# A nanobody against FlbT, swap by swap

The target is the flagellar biosynthesis regulator FlbT from Pseudomonadota.

Target sequence: MPLKIILKPHEKIFLAGAVIENGSTRASFTVLNDAAILREKDILTEAKADTPCKLAYFLVQLMYMDGENAAGYQERFAVLAREIAAADPNTAELLNEIAQMVLQQKYYPALRLANQLIAYEKGLTEHGKESS

Starting nanobody (both chains are numbered sequentially): QVQLVESGGGLVQAGASLRLSCAASGSTFNVIIYRMGWYRQAPGKQRELVAAIAVYVGSTNYADSVKGRFTISRDRAKNMVYLQMNSLKPEDTAVYYCNFKLFSGGRFGQSWGQGTQVTVSS

Predicted structure:
Amino acid sequence: MPLKIILKPHEKIFLAGAVIENGSTRASFTVLNDAAILREKDILTEAKADTPCKLAYFLVQLMYMDGENAAGYQERFAVLAREIAAADPNTAELLNEIAQMVLQQKYYPALRLANQLIAYEKGLTEHGKESS
Amino acid sequence: QVQLVESGGGLVQAGASLRLSCAASGSTFNVIIYRMGWYRQAPGKQRELVAAIAVYVGSTNYADSVKGRFTISRDRAKNMVYLQMNSLKPEDTAVYYCNFKLFSGGRFGQSWGQGTQVTVSS
């Protein structure tokens, strides 16, 4: 299905391997084919993937953006997901849902679920101070 | 409890190399070690980051003063981190500490080693 994209002035977008920056005015266009699409606000940089759940998001993001290497990213995601669930069983249900989406190659839906995992993790930081 | 043990420090002349190692001991059952790093503290100075590695993806971060001379690496299966220090300078003289960032039991934490002395003479 075609996907209509609206970009704010100067908004960046990842589209099919390219990073595109909009000009000074709002733009509208339609993507007619299947392509990997991520808005700048949804792209997590490797440097900012500095917690377990952010790392899980980052690996799914790589599967989506770099499909040639998706199998390797999926293997690393599976290890990490299993370890997160073991370290905090409250994450197990959500991680299973993400893993199911990944197995079906539904990477964008998997990223939406992984955002919920990051939100959960943020709540842990706000309630519990670091122990050690 | 995860406990860290550094090794590989010593006294060397400027221009020499050293390799630091840090190993986790104790139980790592249901513990995620997701970031490993090396910090250093010279006399009268605050502890500063030297190098860090994101365990699951392998990305690294270095202090500007050590870029091109130091290399961090890890062995995830053995829960070990290494710091290869080449072209050592007297200003690299410090106690070097390893640090692991942890997640376990729904809580974030970290562990520090006891430190290993590196002394670089001119």
């Amino acid at each position: 299905m075609p996907l209509k994209i609206i970009l704010k002035p100067h908004e960046k977008i990842f589209l099919a391997g390219a990073v595109i920056e909009n000009g000074s005015t709002r733009a509208s266009f339609t993507v007619l084919n299947d392509a990997a699409i991520l808005r700048e606000k949804d792209i997590l940089t490797e440097a900012k993937a500095d917690t377990p759940c952010k790392l899980a998001y980052f690996l799914v993001q790589l599967m989506y953006m770099d499909g040639e290497n998706a199998a390797g990213y999926q293997e690393r995601f599976a290890v990490l997901a299993r370890e997160i669930a073991a370290a905090d069983p409250n994450t197990a249900e959500l991680l299973n849902e993400i893993a199911q989406m990944v197995l079906q190659q539904k990477y964008y839906p998997a990223l939406r679920l992984a955002n919920q995992l990051i939100a959960y993790e943020k709540g842990l930081t706000e309630h519990g101070k670091e122990s050690s | 409890q995860v406990q860290l043990v550094e090794s590989g420090g010593g006294l060397v002349q400027a221009g020499a190399s050293l390799r630091l190692s840090c190993a986790a001991s104790g139980s790592t059952f249901n513990v995620i070690i997701y970031r490993m790093g090396w910090y250093r503290q010279a006399p009268g100075k605050q502890r500063e980051l030297v190098a860090a590695i994101a365990v699951y993806v392998g990305s690294t971060n270095y202090a500007d003063s050590v870029k091109g001379r130091f290399t961090i690496s890890r062995d995830r299966a053995k829960n070990m981190v290494y710091l290869q220090m080449n072209s050592l300078k007297p200003e690299d003289t410090a106690v070097y500490y390893c640090n692991f960032k942890l997640f376990s039991g729904g809580r974030f934490g970290q562990s520090w080693g006891q430190g290993t002395q590196v002394t670089v003479s001119s």

Every structure and outcome here reflects a computed prediction of the interface, not a laboratory measurement.

## CDR2 beside target Leu55 and Phe58

The first variant carries Val57→Ile in the binder's CDR2 loop, and predicted binding is stronger. Valine touches target Glu46, Leu55 and Phe58, while isoleucine keeps only the two hydrophobic partners. Its extra carbon may fit this greasy stretch of helix better, although the contacts alone do not show why. This variant becomes the working design.

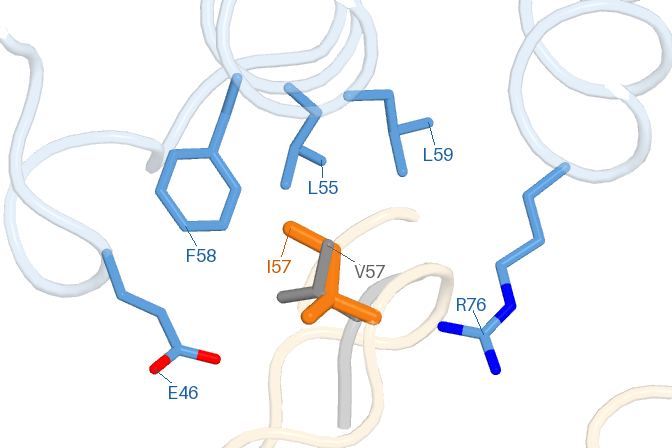
Val57→Ile, with the old side chain in gray, the new one in orange, and target residues including Glu46, Leu55 and Phe58 in blue. Here and below, any dashes link polar atoms that lie close in one sampled model; some don't hold up in repeat predictions, and the text doesn't count them.

## CDR3 near target Ala87 and Glu130

In CDR3, Phe103→Met is predicted to be harmful. The phenylalanine ring lies against target Pro52, Ala87, Asp88 and Leu124, bridging residues far apart in sequence. With methionine, the binder cannot be placed reliably on the target. A flexible chain is probably a poor substitute for a broad, rigid ring here, and Phe103 stays.

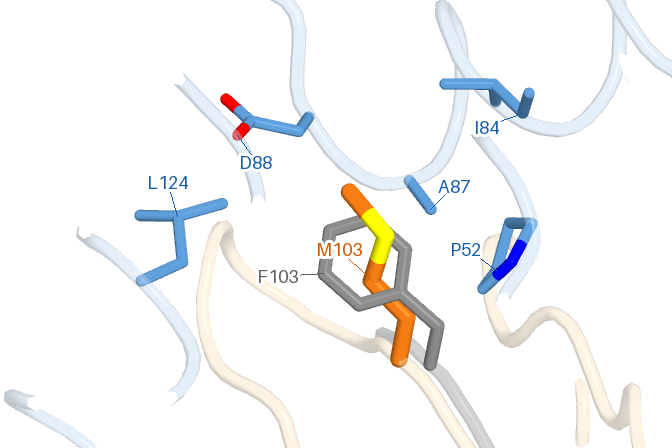
Phe103→Met among target Pro52, Ile84, Ala87, Asp88 and Leu124.

With Arg107→Glu, farther along the same loop, predicted affinity falls sharply. In the working design, the arginine forms a salt bridge with target Glu130. The variant has no dependable pose to inspect, but reversing the charge would plausibly turn that attraction into repulsion. The swap is dropped.

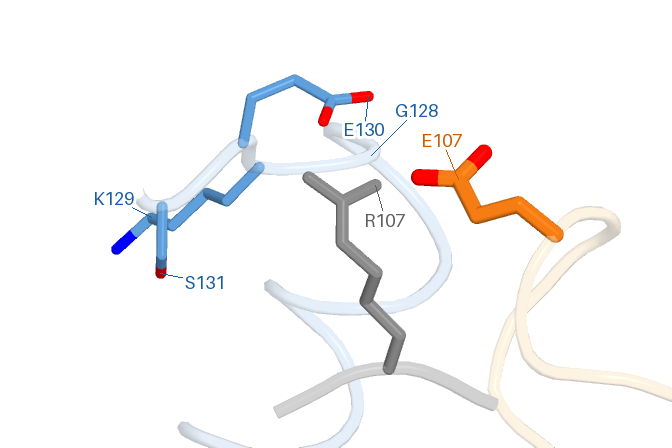
Arg107→Glu laid onto the earlier design's pose, beside target Lys129 and Glu130.

Pairing Ile32→Val in CDR1 with Arg107→Thr is computed to be strongly unfavorable. Binder Ile32 rests against target Pro52, Glu83, Ile84 and Ala87, and valine would fill less of that space. Threonine, being uncharged, cannot reproduce the salt bridge to target Glu130. The variant's placement is uncertain, and either swap or both could be responsible, so neither is kept.

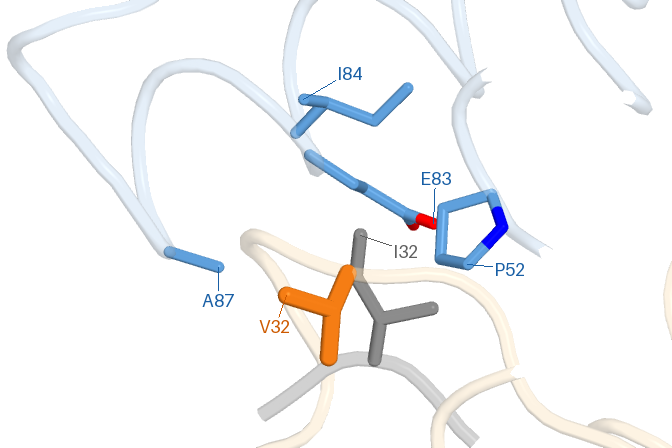
Ile32→Val laid onto the earlier design's pose, with target Pro52, Glu83, Ile84 and Ala87.

Gly106→Ile, on its own, makes predicted binding much weaker. This CDR3 glycine forms a hydrogen bond with target Ala87, backbone to backbone, and the isoleucine variant yields no trustworthy arrangement of the complex. Glycine can adopt backbone angles that a bulky, branched residue resists, so the loop may need that freedom, or simply the room, to make its bond. Gly106 remains.

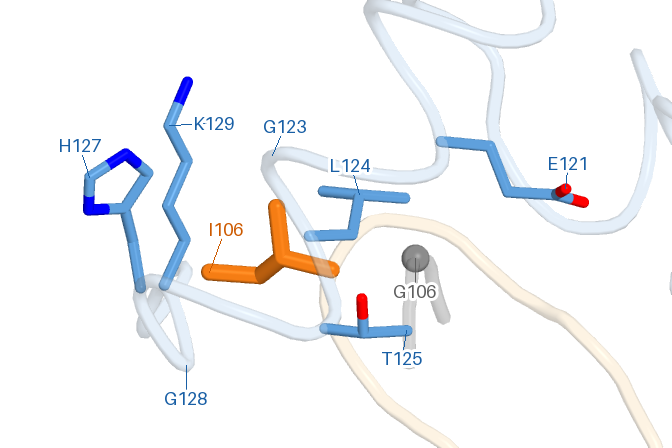
Gly106→Ile laid onto the earlier design's pose, near target Leu124, Thr125 and Gly128.

## The loops around target Leu80 to Ala87

The next variant combines Tyr56→Ile in CDR2 with Gly105→Leu in CDR3, and predicted affinity decreases. Tyrosine touches target Leu80 and Glu83 and forms a hydrogen bond to the latter. Isoleucine meets target Leu55 and Leu80 but loses Glu83, while leucine at binder position 105 preserves the backbone bond to target Ala87. The missing hydrogen bond is a reasonable suspect, though the pair does not isolate it. Both swaps are set aside.

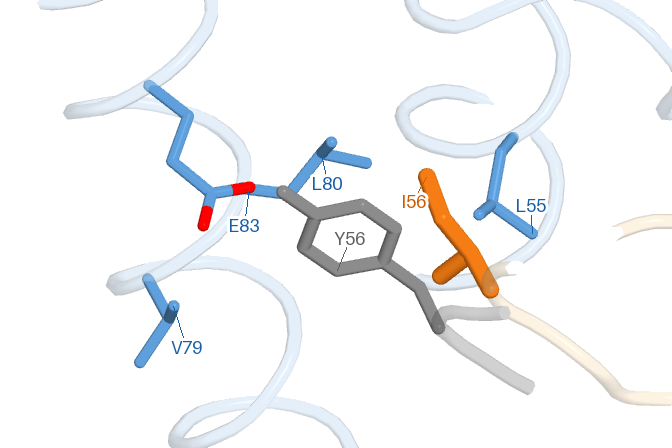
Tyr56→Ile beside target Leu55, Val79, Leu80 and Glu83.

Gly105→Ser together with Arg107→Lys is computed to be unfavorable. The original residues supply a backbone bond to target Ala87 and the salt bridge to target Glu130, and the variant's pose is too uncertain to show whether either survives. Lysine retains the positive charge, so arginine's reach and hydrogen-bonding geometry may matter, or serine may disturb the loop. The working design is unchanged.

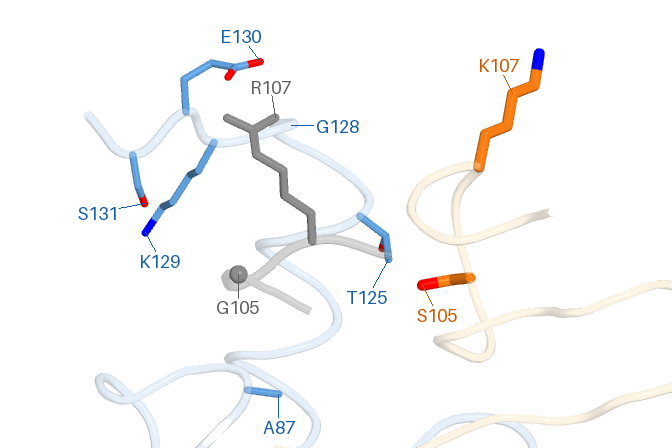
Gly105→Ser and Arg107→Lys laid onto the earlier design's pose, with target residues including Ala87, Thr125 and Glu130.

With Ile32→Leu in CDR1, predicted affinity rises sharply. Both side chains touch target Pro52, Glu83 and Ile84, but leucine gives up Ala87 and reaches Leu80. The two residues are the same size and differ in where they branch, which suggests that shape is the explanation: branching farther from the backbone may seat the methyl groups better between target Leu80 and Ile84. Leu32 joins Ile57 in the working design.

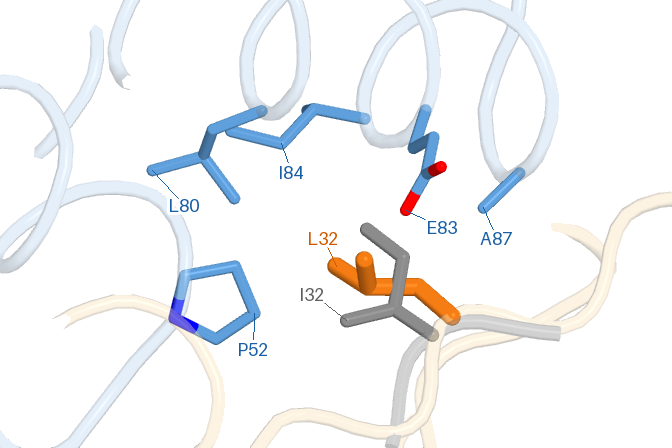
Ile32→Leu among target Pro52, Leu80, Glu83, Ile84 and Ala87.

Asn30→Gly in CDR1 plus Tyr56→Glu is predicted to be very harmful. Asparagine leans on target Ala86, whereas glycine only grazes Ala86 and Ala87. The new glutamate still touches target Leu80 and gains contact with target Arg76, including a backbone hydrogen bond, but it puts a negative charge close to target Glu83, the tyrosine's former partner.

Elsewhere, binder Ile57 reaches target Leu59, and binder Arg74 comes near the similarly charged target Arg76. Repulsion and lost contacts plausibly outweigh the additions, and neither swap is carried forward.

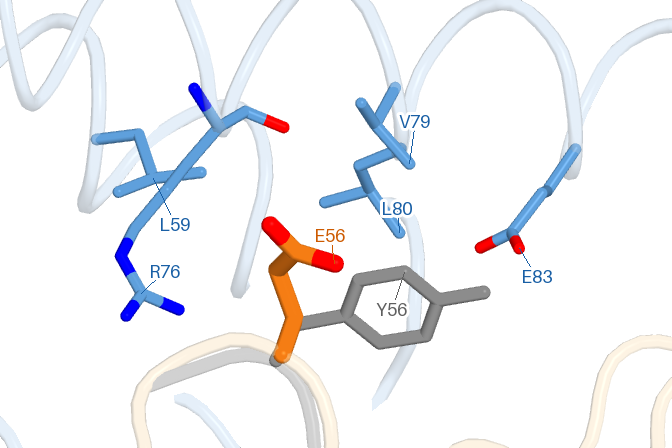
Tyr56→Glu with target residues including Arg76, Leu80 and Glu83.

When Asn30→Gly is paired with Phe103→Met, predicted binding is much weaker. Glycine again makes only glancing contact with target Ala86 and Ala87. Methionine keeps target Pro52, Ala87 and Asp88 but loses the ring's contact with Leu124. It is tempting to blame glycine for the steeper drop than with Phe103→Met alone, but the working design has changed in between, so the comparison is not clean. Both swaps are discarded.

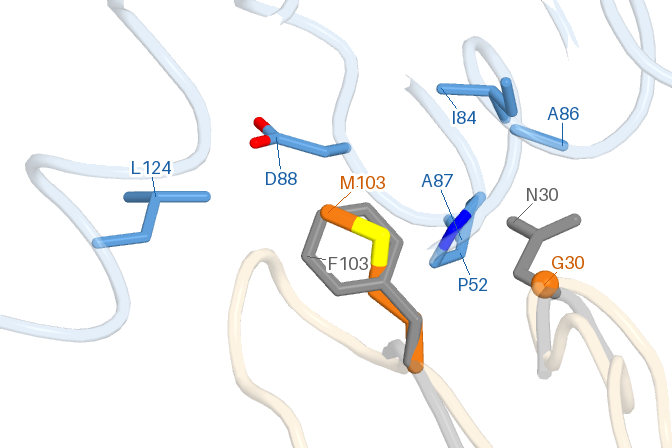
Phe103→Met and Asn30→Gly, with target residues including Pro52, Ala86, Ala87 and Leu124.

The single swap Phe103→His is computed to be strongly unfavorable. Of the phenylalanine's target partners, histidine retains only Asp88, losing the nonpolar Pro52, Ala87 and Leu124. Methionine is hydrophobic without a ring, and histidine has a ring that is smaller and polar, so the site appears to prefer a large, flat, nonpolar face. The working design keeps Phe103.

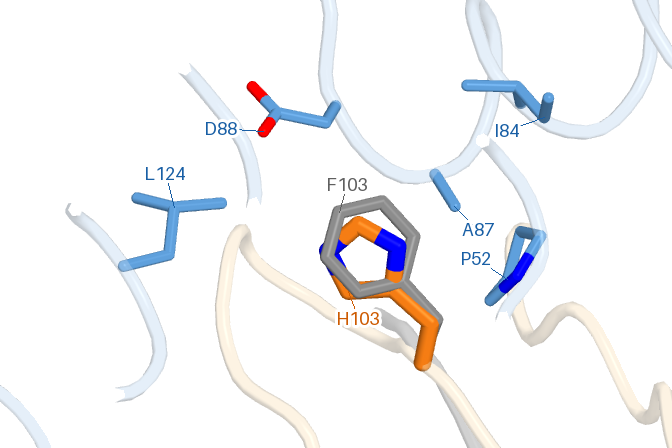
Phe103→His among target Pro52, Ile84, Ala87, Asp88 and Leu124.

## Target Glu46 to Leu59, and the CDR3 backbone

Tyr34→Leu in CDR1 comes with Ser59→Arg in CDR2, and predicted affinity decreases greatly. The tyrosine covers target Thr51 and Pro52, and the serine forms a hydrogen bond with target Glu46. Arginine might seem a natural partner for that glutamate, but it is far longer than serine and may not fit, while leucine lacks the tyrosine's flat surface. No reliable pose emerges to test either idea, and the pair is dropped.

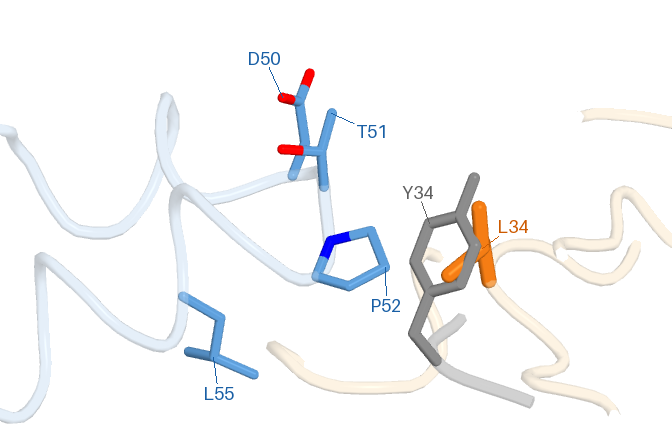
Tyr34→Leu beside target Asp50, Thr51, Pro52 and Leu55.

Ala54→Ile in CDR2 comes with Gly105→Asn in CDR3, and predicted affinity increases. Alanine has no consistent contact with the target, whereas isoleucine reaches target Leu55, and nearby binder Ile57 adds target Leu59. Asparagine maintains the backbone bond to target Ala87. A fuller hydrophobic patch is an appealing explanation, but neither swap is tested alone, so the gain belongs to the pair. Both enter the working design.

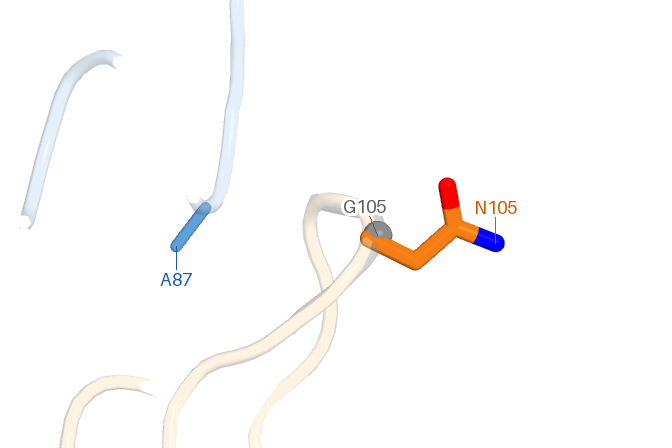
Gly105→Asn next to target Ala87.

Combining Tyr34→Phe with Gly106→Lys is predicted to be very harmful. In the working design, Tyr34 lies against target Asp50, Thr51 and Pro52, and Gly106 bonds to the backbone of target Ala87. The variant cannot be positioned with confidence. The result fits the earlier suggestion that binder position 106 needs glycine, but losing the tyrosine's hydroxyl could also contribute. Neither swap stays.

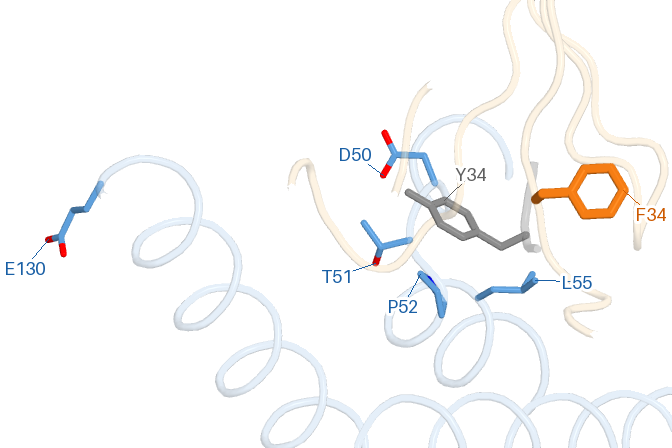
Tyr34→Phe with target residues including Asp50, Thr51 and Pro52.

## CDR1 and CDR2 across the target helices

Leu32→Ile restores the starting residue at that position, and predicted affinity falls steeply. Leucine here touches target Pro52, Leu80 and Ile84. Isoleucine loses Leu80 and picks up Glu83 and Ala87, while binder Tyr56 gains a backbone hydrogen bond to target Arg76. These additions do not compensate. The preference for leucine now holds in both directions and in different surroundings, supporting the inference that its fit against target Leu80 matters. Leu32 is retained.

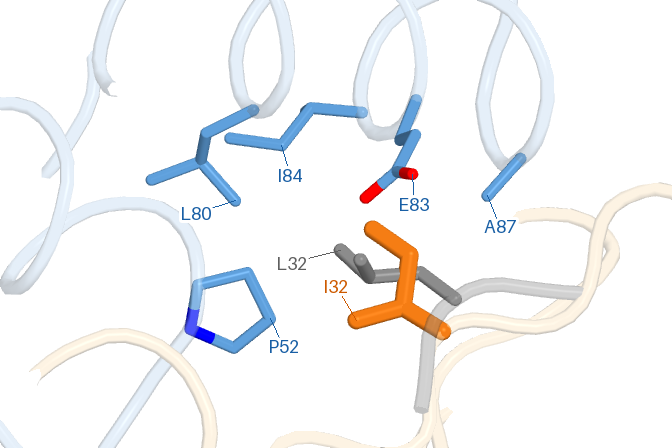
Leu32→Ile among target Pro52, Leu80, Glu83, Ile84 and Ala87.

For Tyr56→Asp, predicted binding is much weaker. The swap removes the side chain that rests on target Leu80 and pairs with target Glu83, and the resulting complex has no well-defined pose. As with glutamate, a negative charge near Glu83 is a likely liability. Since the variant containing uncharged Ile56 also loses ground, the ring and its hydrogen bond probably count as well. Tyr56 stays.

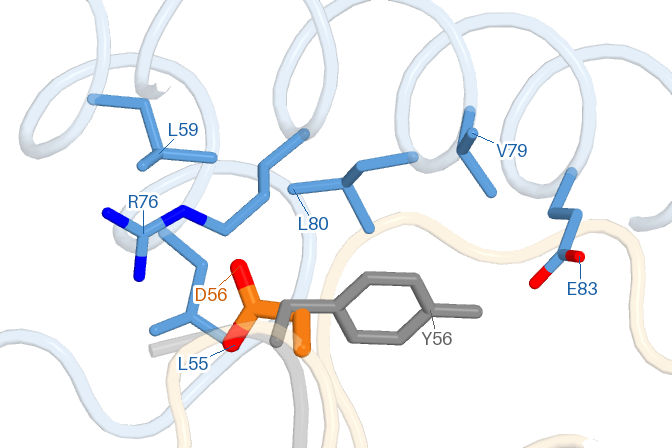
Tyr56→Asp laid onto the earlier design's pose, near target Arg76, Leu80 and Glu83.

Ile57→Tyr with Gly106→Glu is computed to be strongly unfavorable. Binder Ile57 nestles against target Leu55, Phe58 and Leu59, where tyrosine may be too bulky. Glutamate replaces the glycine that bonds to target Ala87, a change that could explain the result by itself. The variant's placement is unresolved and the two effects cannot be separated. Neither swap is adopted.

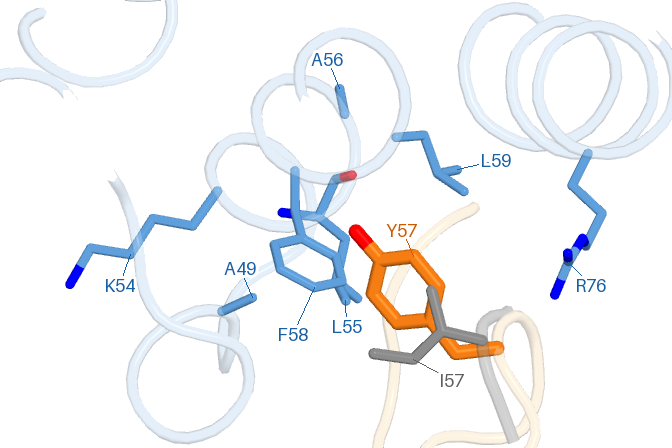
Ile57→Tyr laid onto the earlier design's pose, with target residues including Leu55, Phe58 and Leu59.

## The interface as a whole

The best design overall carries Ile32→Leu, Ala54→Ile, Val57→Ile and Gly105→Asn. Its predicted binding is much stronger than that of the starting nanobody, and its interface is modelled with confidence.

Final sequence: QVQLVESGGGLVQAGASLRLSCAASGSTFNVLIYRMGWYRQAPGKQRELVAAIIVYIGSTNYADSVKGRFTISRDRAKNMVYLQMNSLKPEDTAVYYCNFKLFSNGRFGQSWGQGTQVTVSS

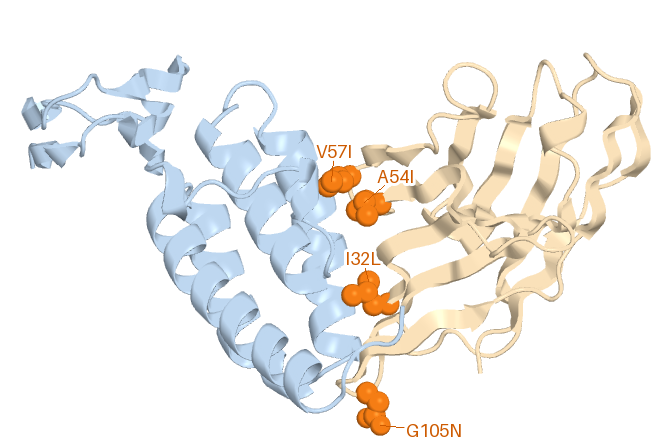
The whole final complex, with the target in pale blue, the binder in pale orange, and the side chains that differ from the start as orange spheres.

The predictions favor a binder that covers the nonpolar patches of FlbT's helices with well-matched hydrophobic side chains. The clearest preference is leucine over isoleucine at binder position 32, against target Pro52, Leu80 and Ile84. Isoleucine at 57 suits target Leu55, Phe58 and Leu59, and isoleucine at 54 extends that patch, though it is supported only together with Asn105. At 103, phenylalanine spans target Pro52, Ala87, Asp88 and Leu124 and is preferred to methionine or histidine.

Around this center, the favored binder keeps Tyr56 against target Leu80 and Glu83, Tyr34 over target Asp50 to Pro52, Ser59 bonded to target Glu46, and Asn30 on target Ala86, although the last three are changed only in pairs. Binder Phe108 touches target Pro52, Glu121, Thr125 and Glu130, and the binder's own framework Arg76 forms a salt bridge with target Glu83, but neither position is varied. In CDR3, positions 105 and 106 both bond to the backbone of target Ala87. Position 105 can carry a side chain and keep that bond, whereas every variant lacking Gly106 has much weaker predicted binding.

The predictions therefore argue against replacing Gly106, giving up the large rings at 56 and 103, or putting an acidic residue at 56 near target Glu83. They also favor keeping binder Arg107, and especially not reversing its charge, even though its salt bridge to target Glu130 is not among the final design's modelled contacts.